The target was an mRNA interferase from an unclassified Actinomycetota bacterium, possibly just one domain of it.

Target sequence: MGRRVTYLRGTIWGFAFEPGAAPKPALIVSNNARNQSRWPHVHVVRITTAPKQPRDTIVEIPAGEGATGRVMCDDLIPVPKAQLREQLGALSPNAMRRVDTALKLVLALG

Starting antibody Fv, numbered sequentially along each chain: VH: DVQLVESGGGLVQPGGSRKLSCSASGFTIRDYIMHWVRQAPEKGLEWVAYIDPGGGETYYADTVKGRFTISRDDPKNTLFLQMTSLRSEDTAMYYCVREVLYDPGHTEYFWGQGTTLTVSS VL: DIVMTQATSSVPVTPGESVSISCRSSKSVYYLYGYDSLYWFLQRPGQSPQLLIYRASNRLSGVPDRFSGSGSGTAFTLTISRLEAEDVGVYYCMQASLYSDTFGAGTKLELK

Predicted starting complex, target first:
């Protein structure tokens, strides 16, 4: 193995949210100092294509982004870096600003 | 090519202070864990400190806690070690080291040339 | 800090031999990732240290297969089969945690 695996905020990775289940898109939202440290986890939120009632904590992904569906910002969890093996895409800075707003709402941050 | 060049060593008296620098080229230190490691004359390696990538935390060996401060200036691509309350046992070659983390526990280390600090009256 | 002990400081060797170097840690170095965070370095005379083994038993790319790491928890061994003259130098074990690193004192291999 000679290729560096780089976990960056805004990138989307396959992750099995249930043991034995098919991997689903997980968006990294933790800061890059933490993501690139020896610390073994990153924080992610789930991306789903399932229809959802509109909520300020759910970010619809615009057409042309590195994923389709919506970002479920209520589903913030830590996941092991070792289980993030395949990068599926990334969101643009503009899409990530909308995610930032939703995360502030979830966490009651100004 | 990747290079790490340490500077700032030399002779200093016990109780004195000194700041070491490490200039990096061929890569941007912002994205990497960076270390200071020292080796006293005719002795083994001793890890001194490391700093997480940009804006991250710092960690120190027990022998230097409270006296040494590791820091980085990512725009200048430079790593620092601020040393105070120096003792004769701090006499060593000080290496700047880049840690490349490919996966948890899977690393490579890239070493600088070293700079010699001598603490003597 | 975790103490890493290499009980043998020097071993005289002859090319072609097999040699083993021991390392013990004061605490288990088996961390959250499910692996032993144990590393072996070689420092040849006048050179910077070179990483040989990561995760106790994995050879870094470009390291000859005559180098083999083994052990777990608190006890580890580096074995060099069919030793070559270029293998002389000081061998260090190191643990790397989330918070600190610790080297052993080193074991010097030198030609008889």

All structures and effects described here are computational predictions, and real binding may differ.

The first variant combined heavy-chain Y32->F and I33->R in CDR-H1. Y32 had hydrogen-bonded to and packed against target R4, and I33 had rested on target S37. Against the starting template, the variant was predicted to bind far more weakly, with no reliable placement on the target. Losing the hydroxyl, or bringing a positive charge toward an arginine-rich surface, could explain that.

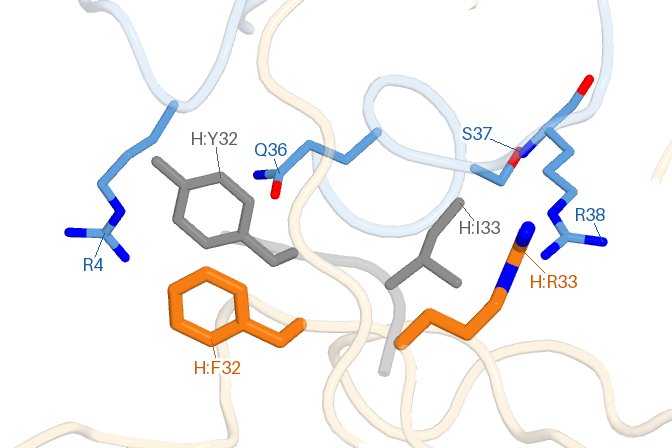
Heavy-chain Y32->F and I33->R by target R4, Q36, S37 and R38, with old side chains gray, new ones orange and target residues blue. Here and below, any dashes link polar atoms that lie close in one sampled model; a bond that most other predictions lack is treated as absent in the text.

Next came heavy-chain D31->P and light-chain L32->V. D31 had made a backbone hydrogen bond with target R4, and L32 had leaned on target P40. Predicted binding was much weaker, and the complex was uncertain. Proline may have distorted the CDR-H1 backbone, though the valine could also have contributed.

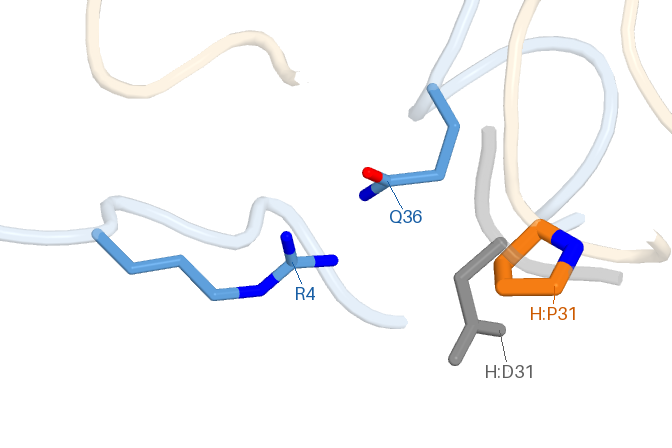
Heavy-chain D31->P with target R4 and Q36.

Heavy-chain D31->Q was then paired with light-chain Y99->L, replacing the same aspartate and a CDR-L3 tyrosine that grazed target W39. The result was a predicted loss of affinity. Q31 kept the backbone bond to target R4, while L99 had no stable contact. The cost may have been a negative charge near an arginine, an aromatic ring near a tryptophan, or both.

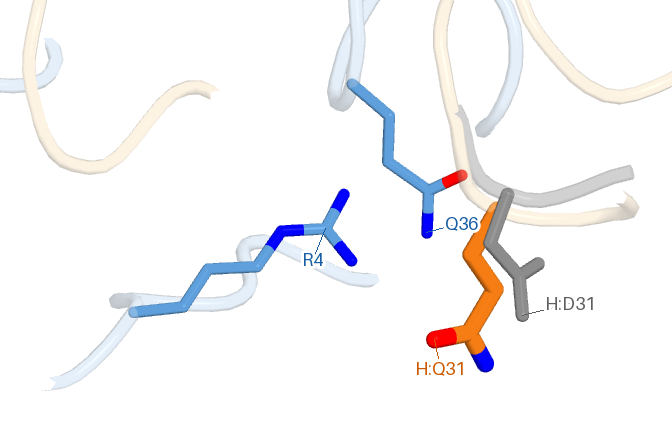
Heavy-chain D31->Q with target R4 and Q36.

Heavy-chain L101->I and P104->V both fell in CDR-H3. L101 had only brushed target R4, V5, S37 and R38, and P104 had skimmed target K81. Together the changes raised predicted affinity, and this became the template. I101 made a backbone hydrogen bond with target R4 and packed on R38, V104 packed on target K81 and A82, and heavy-chain D103 settled against target V5. Beta-branched residues favor an extended backbone, which may have helped the loop lie along the target.

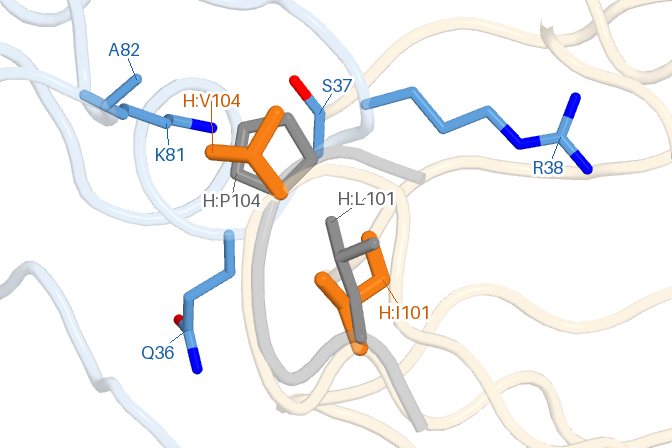
Heavy-chain L101->I and P104->V with target Q36, S37, R38, K81 and A82.

The next variant carried heavy-chain G54->E and light-chain S97->A. G54, in CDR-H2, had just reached target A33, and S97 had a backbone hydrogen bond with target R38. Modelled binding was severely impaired, and no trustworthy pose emerged. Perhaps the turn needed glycine's flexibility, or serine's hydroxyl helped shape CDR-L3.

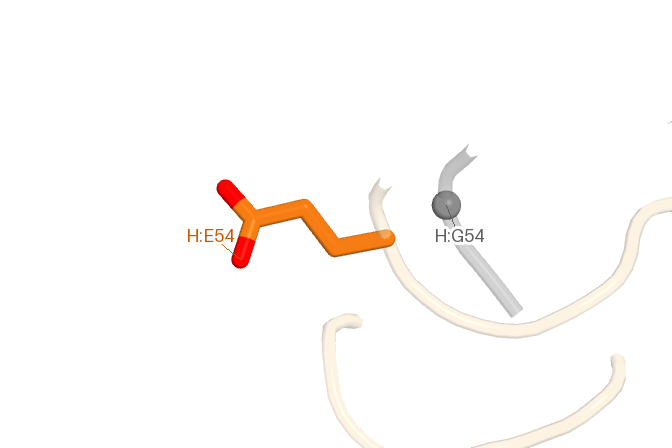
Heavy-chain G54->E, with no target residue close enough to draw.

Heavy-chain Y50->D and Y102->F altered two tyrosines. Y50 had packed on target R38, while Y102 had packed on target R4 and shared a backbone-to-backbone hydrogen bond with target V5. Predicted association was strongly disfavored relative to the template, leaving the binding mode unclear. Aspartate complements arginine's charge but lacks a broad ring for it to lie against, so I would suspect Y50->D, without clearing the phenylalanine.

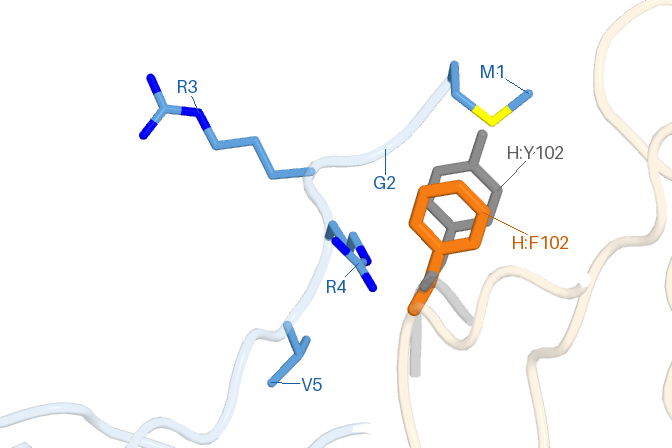
Heavy-chain Y102->F, laid onto the template's pose, with target M1 through V5.

Heavy-chain H35->W came with light-chain L98->F. H35 had lightly touched target R38, and L98 had packed against target R38 and W39. This variant was expected to bind far more weakly than the template and could not be placed with confidence. Both replacements were bulkier and may have crowded the space around that arginine.

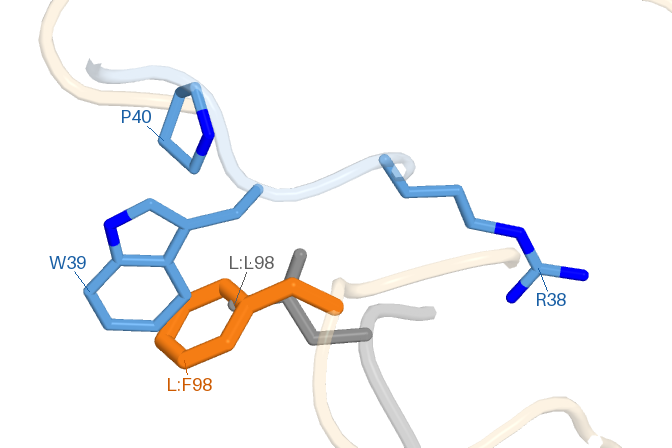
Light-chain L98->F with target R38, W39 and P40.

Heavy-chain I29->L and D103->E followed. I29 had no regular target contact, whereas D103 had packed on target V5 and formed a salt bridge with target R85. Computed binding was much weaker, with no dependable structure for the complex. Glutamate's extra carbon may have misplaced the charge, and the leucine may have shifted CDR-H1 from within.

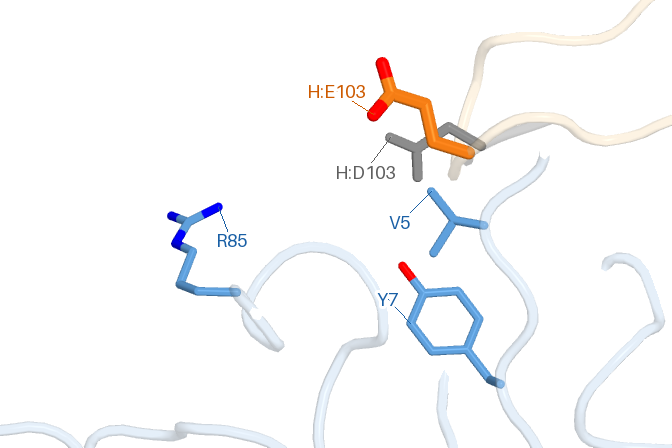
Heavy-chain D103->E with target V5, Y7 and R85.

Another variant joined heavy-chain D31->V to light-chain S100->T. In this template D31 made backbone hydrogen bonds with target R4 and Q36, and S100 sat at the fringe of target R38. The prediction was a large affinity loss and an unresolved pose. Valine removed a charge from a polar spot, and threonine added a methyl near the arginine, so either could have been responsible.

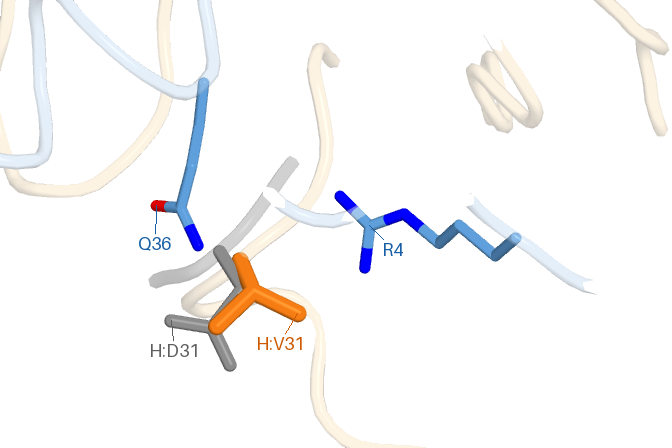
Heavy-chain D31->V with target R4 and Q36.

Heavy-chain I33->T and H35->Y replaced an isoleucine packed on target S37 and R38 and the histidine that grazed R38. They lowered predicted affinity sharply, and the docking was unreliable. Threonine offered less nonpolar surface, while tyrosine, like the earlier tryptophan, may have been too large for position 35.

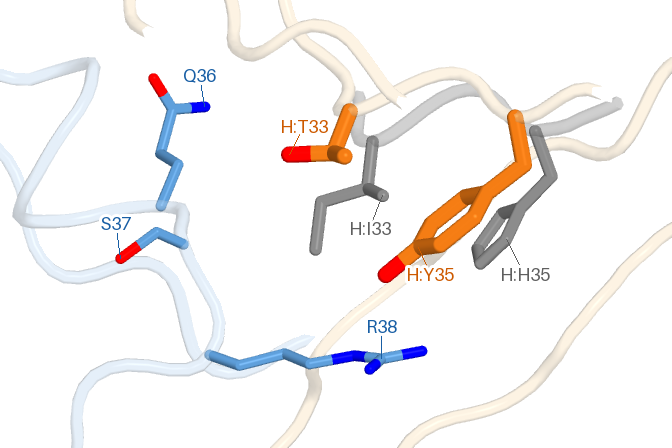
Heavy-chain I33->T and H35->Y, laid onto the template's pose, with target Q36, S37 and R38.

Heavy-chain V104->Y was tested with light-chain Y99->V. V104 had rested on target K81 and A82, and Y99 had brushed target W39. Predicted binding was badly impaired. Y104 packed only on A82, and V99 made no lasting contact. Heavy-chain I101 also lost its backbone bond to target R4, and D103 lost both target V5 and R85, suggesting that the large ring had displaced CDR-H3.

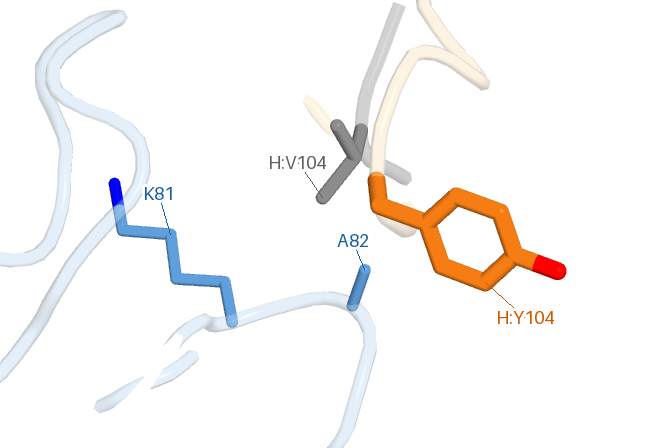
Heavy-chain V104->Y with target K81 and A82.

Heavy-chain D103->E and light-chain Y99->L then appeared together, replacing the partner of target V5 and R85 and the tyrosine beside target W39. Modelled association was less favorable than the template's. Neither new residue held a contact, heavy-chain I33 came off target R38, and heavy-chain V104 came off target A82. Keeping the negative charge did not preserve the salt bridge, so side-chain length probably mattered.

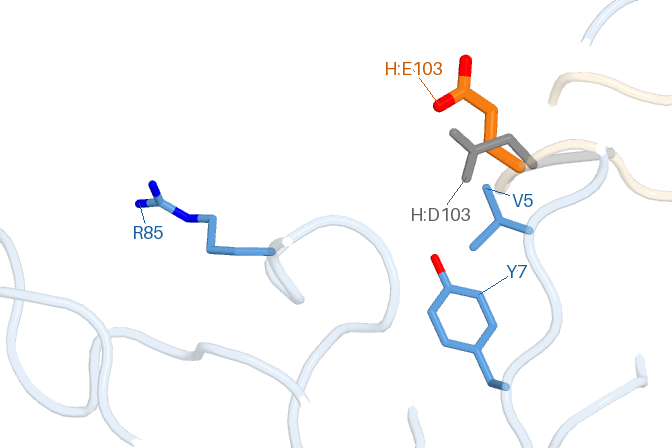
Heavy-chain D103->E with target V5, Y7 and R85.

Heavy-chain T107->H and light-chain L32->Q changed two residues with no consistent target contact in this template. The variant was predicted to bind more tightly and became the new template. H107 just reached target R38, and Q32 grazed target H41. Elsewhere, heavy-chain Y109 gained a hydrogen bond to target R38 and light-chain Y33 gained packing on target P80, so the benefit may have come indirectly through their neighbors.

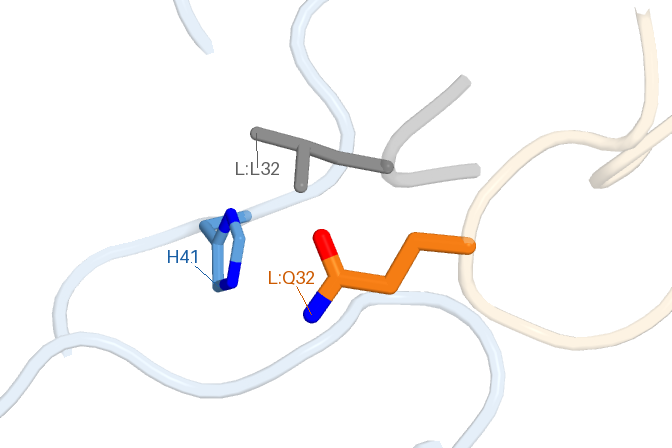
Light-chain L32->Q with target H41.

Light-chain Y33->N and A56->V came next. Y33 had packed on target P40, H41 and P80 and hydrogen-bonded to H41, while A56, in CDR-L2, had no steady contact. Predicted binding was stronger, and both changes were carried forward. Yet N33 only skimmed target P40, V56 stayed off the target, and heavy-chain I101 lost its packing on target R38. The contacts did not explain this gain.

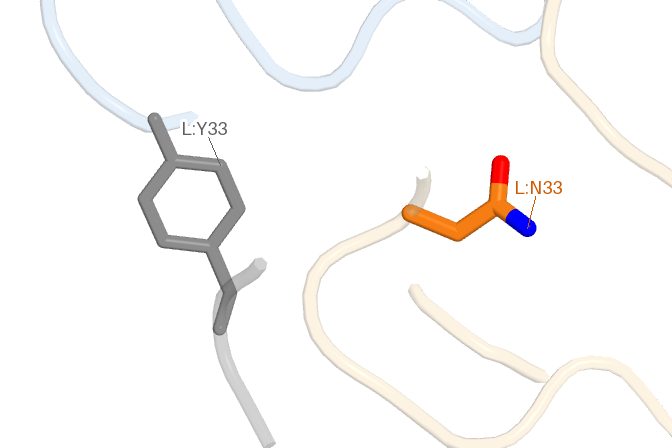
Light-chain Y33->N, with the previous binder laid onto the new pose and no target residue close enough to draw.

Heavy-chain T58->A and light-chain Y30->K replaced two residues that did not regularly touch the target. Predicted affinity was about level, and the template stayed as it was. Neither new side chain engaged the target, which probably explains the tolerance.

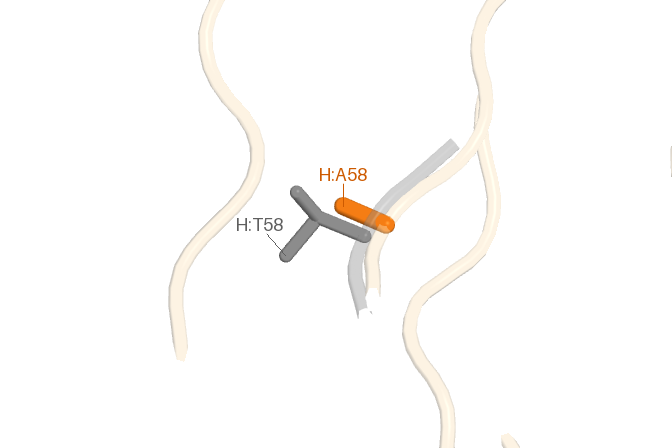
Heavy-chain T58->A, with no target residue close enough to draw.

Heavy-chain I101->L restored the original leucine, alongside light-chain S97->N. I101 and S97 had made backbone hydrogen bonds with target R4 and R38, respectively. The pair greatly lowered predicted affinity. N97 kept its bond, but L101 lost the one to R4 and packed on target Y7 and K81 instead. That suggested a rearranged CDR-H3 and fitted the earlier gain with isoleucine, although neither variant tested position 101 alone.

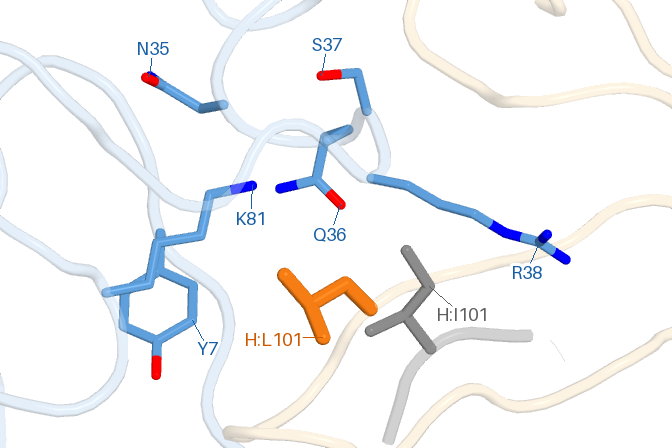
Heavy-chain I101->L with target Y7, N35, Q36, S37, R38 and K81.

The best design overall carried heavy-chain L101->I, P104->V and T107->H with light-chain L32->Q, Y33->N and A56->V. It was predicted to bind far better than the start, with a confidently modelled interface.

Final sequences: VH: DVQLVESGGGLVQPGGSRKLSCSASGFTIRDYIMHWVRQAPEKGLEWVAYIDPGGGETYYADTVKGRFTISRDDPKNTLFLQMTSLRSEDTAMYYCVREVIYDVGHHEYFWGQGTTLTVSS VL: DIVMTQATSSVPVTPGESVSISCRSSKSVYYQNGYDSLYWFLQRPGQSPQLLIYRVSNRLSGVPDRFSGSGSGTAFTLTISRLEAEDVGVYYCMQASLYSDTFGAGTKLELK

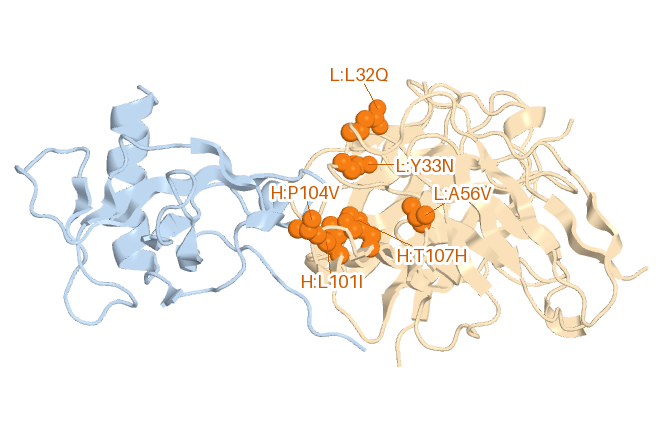
The final complex, with the target pale blue, the binder pale orange and side chains differing from the start as orange spheres.

The predictions favored a binder built around the target's arginines, though paired changes left each individual preference an inference. Target R38 was held by acids at heavy-chain E99 and light-chain D101, tyrosines at heavy-chain 50 and 109, and a backbone bond with light-chain S97. Around it, light-chain L98 and Y99 supplied aliphatic and aromatic packing on target W39, and heavy-chain I33 and P53 covered target S37 and Q36.

Target R4 was met by heavy-chain Y32 and by CDR-H3, where V100, I101 and Y102 provided packing and backbone bonds along the target's N-terminal stretch. The models favored beta-branching at heavy-chain 101, a short acid at 103 for target R85, and a compact hydrophobic residue at 104 for target K81 and A82. Small or mid-sized polar residues were accepted at light-chain 32 and 33.

The predictions argued against adding bulk at heavy-chain 35 or 104 or light-chain 98, lengthening heavy-chain D103, replacing heavy-chain D31, I33 or G54, and removing the rings of heavy-chain Y50 or light-chain Y99.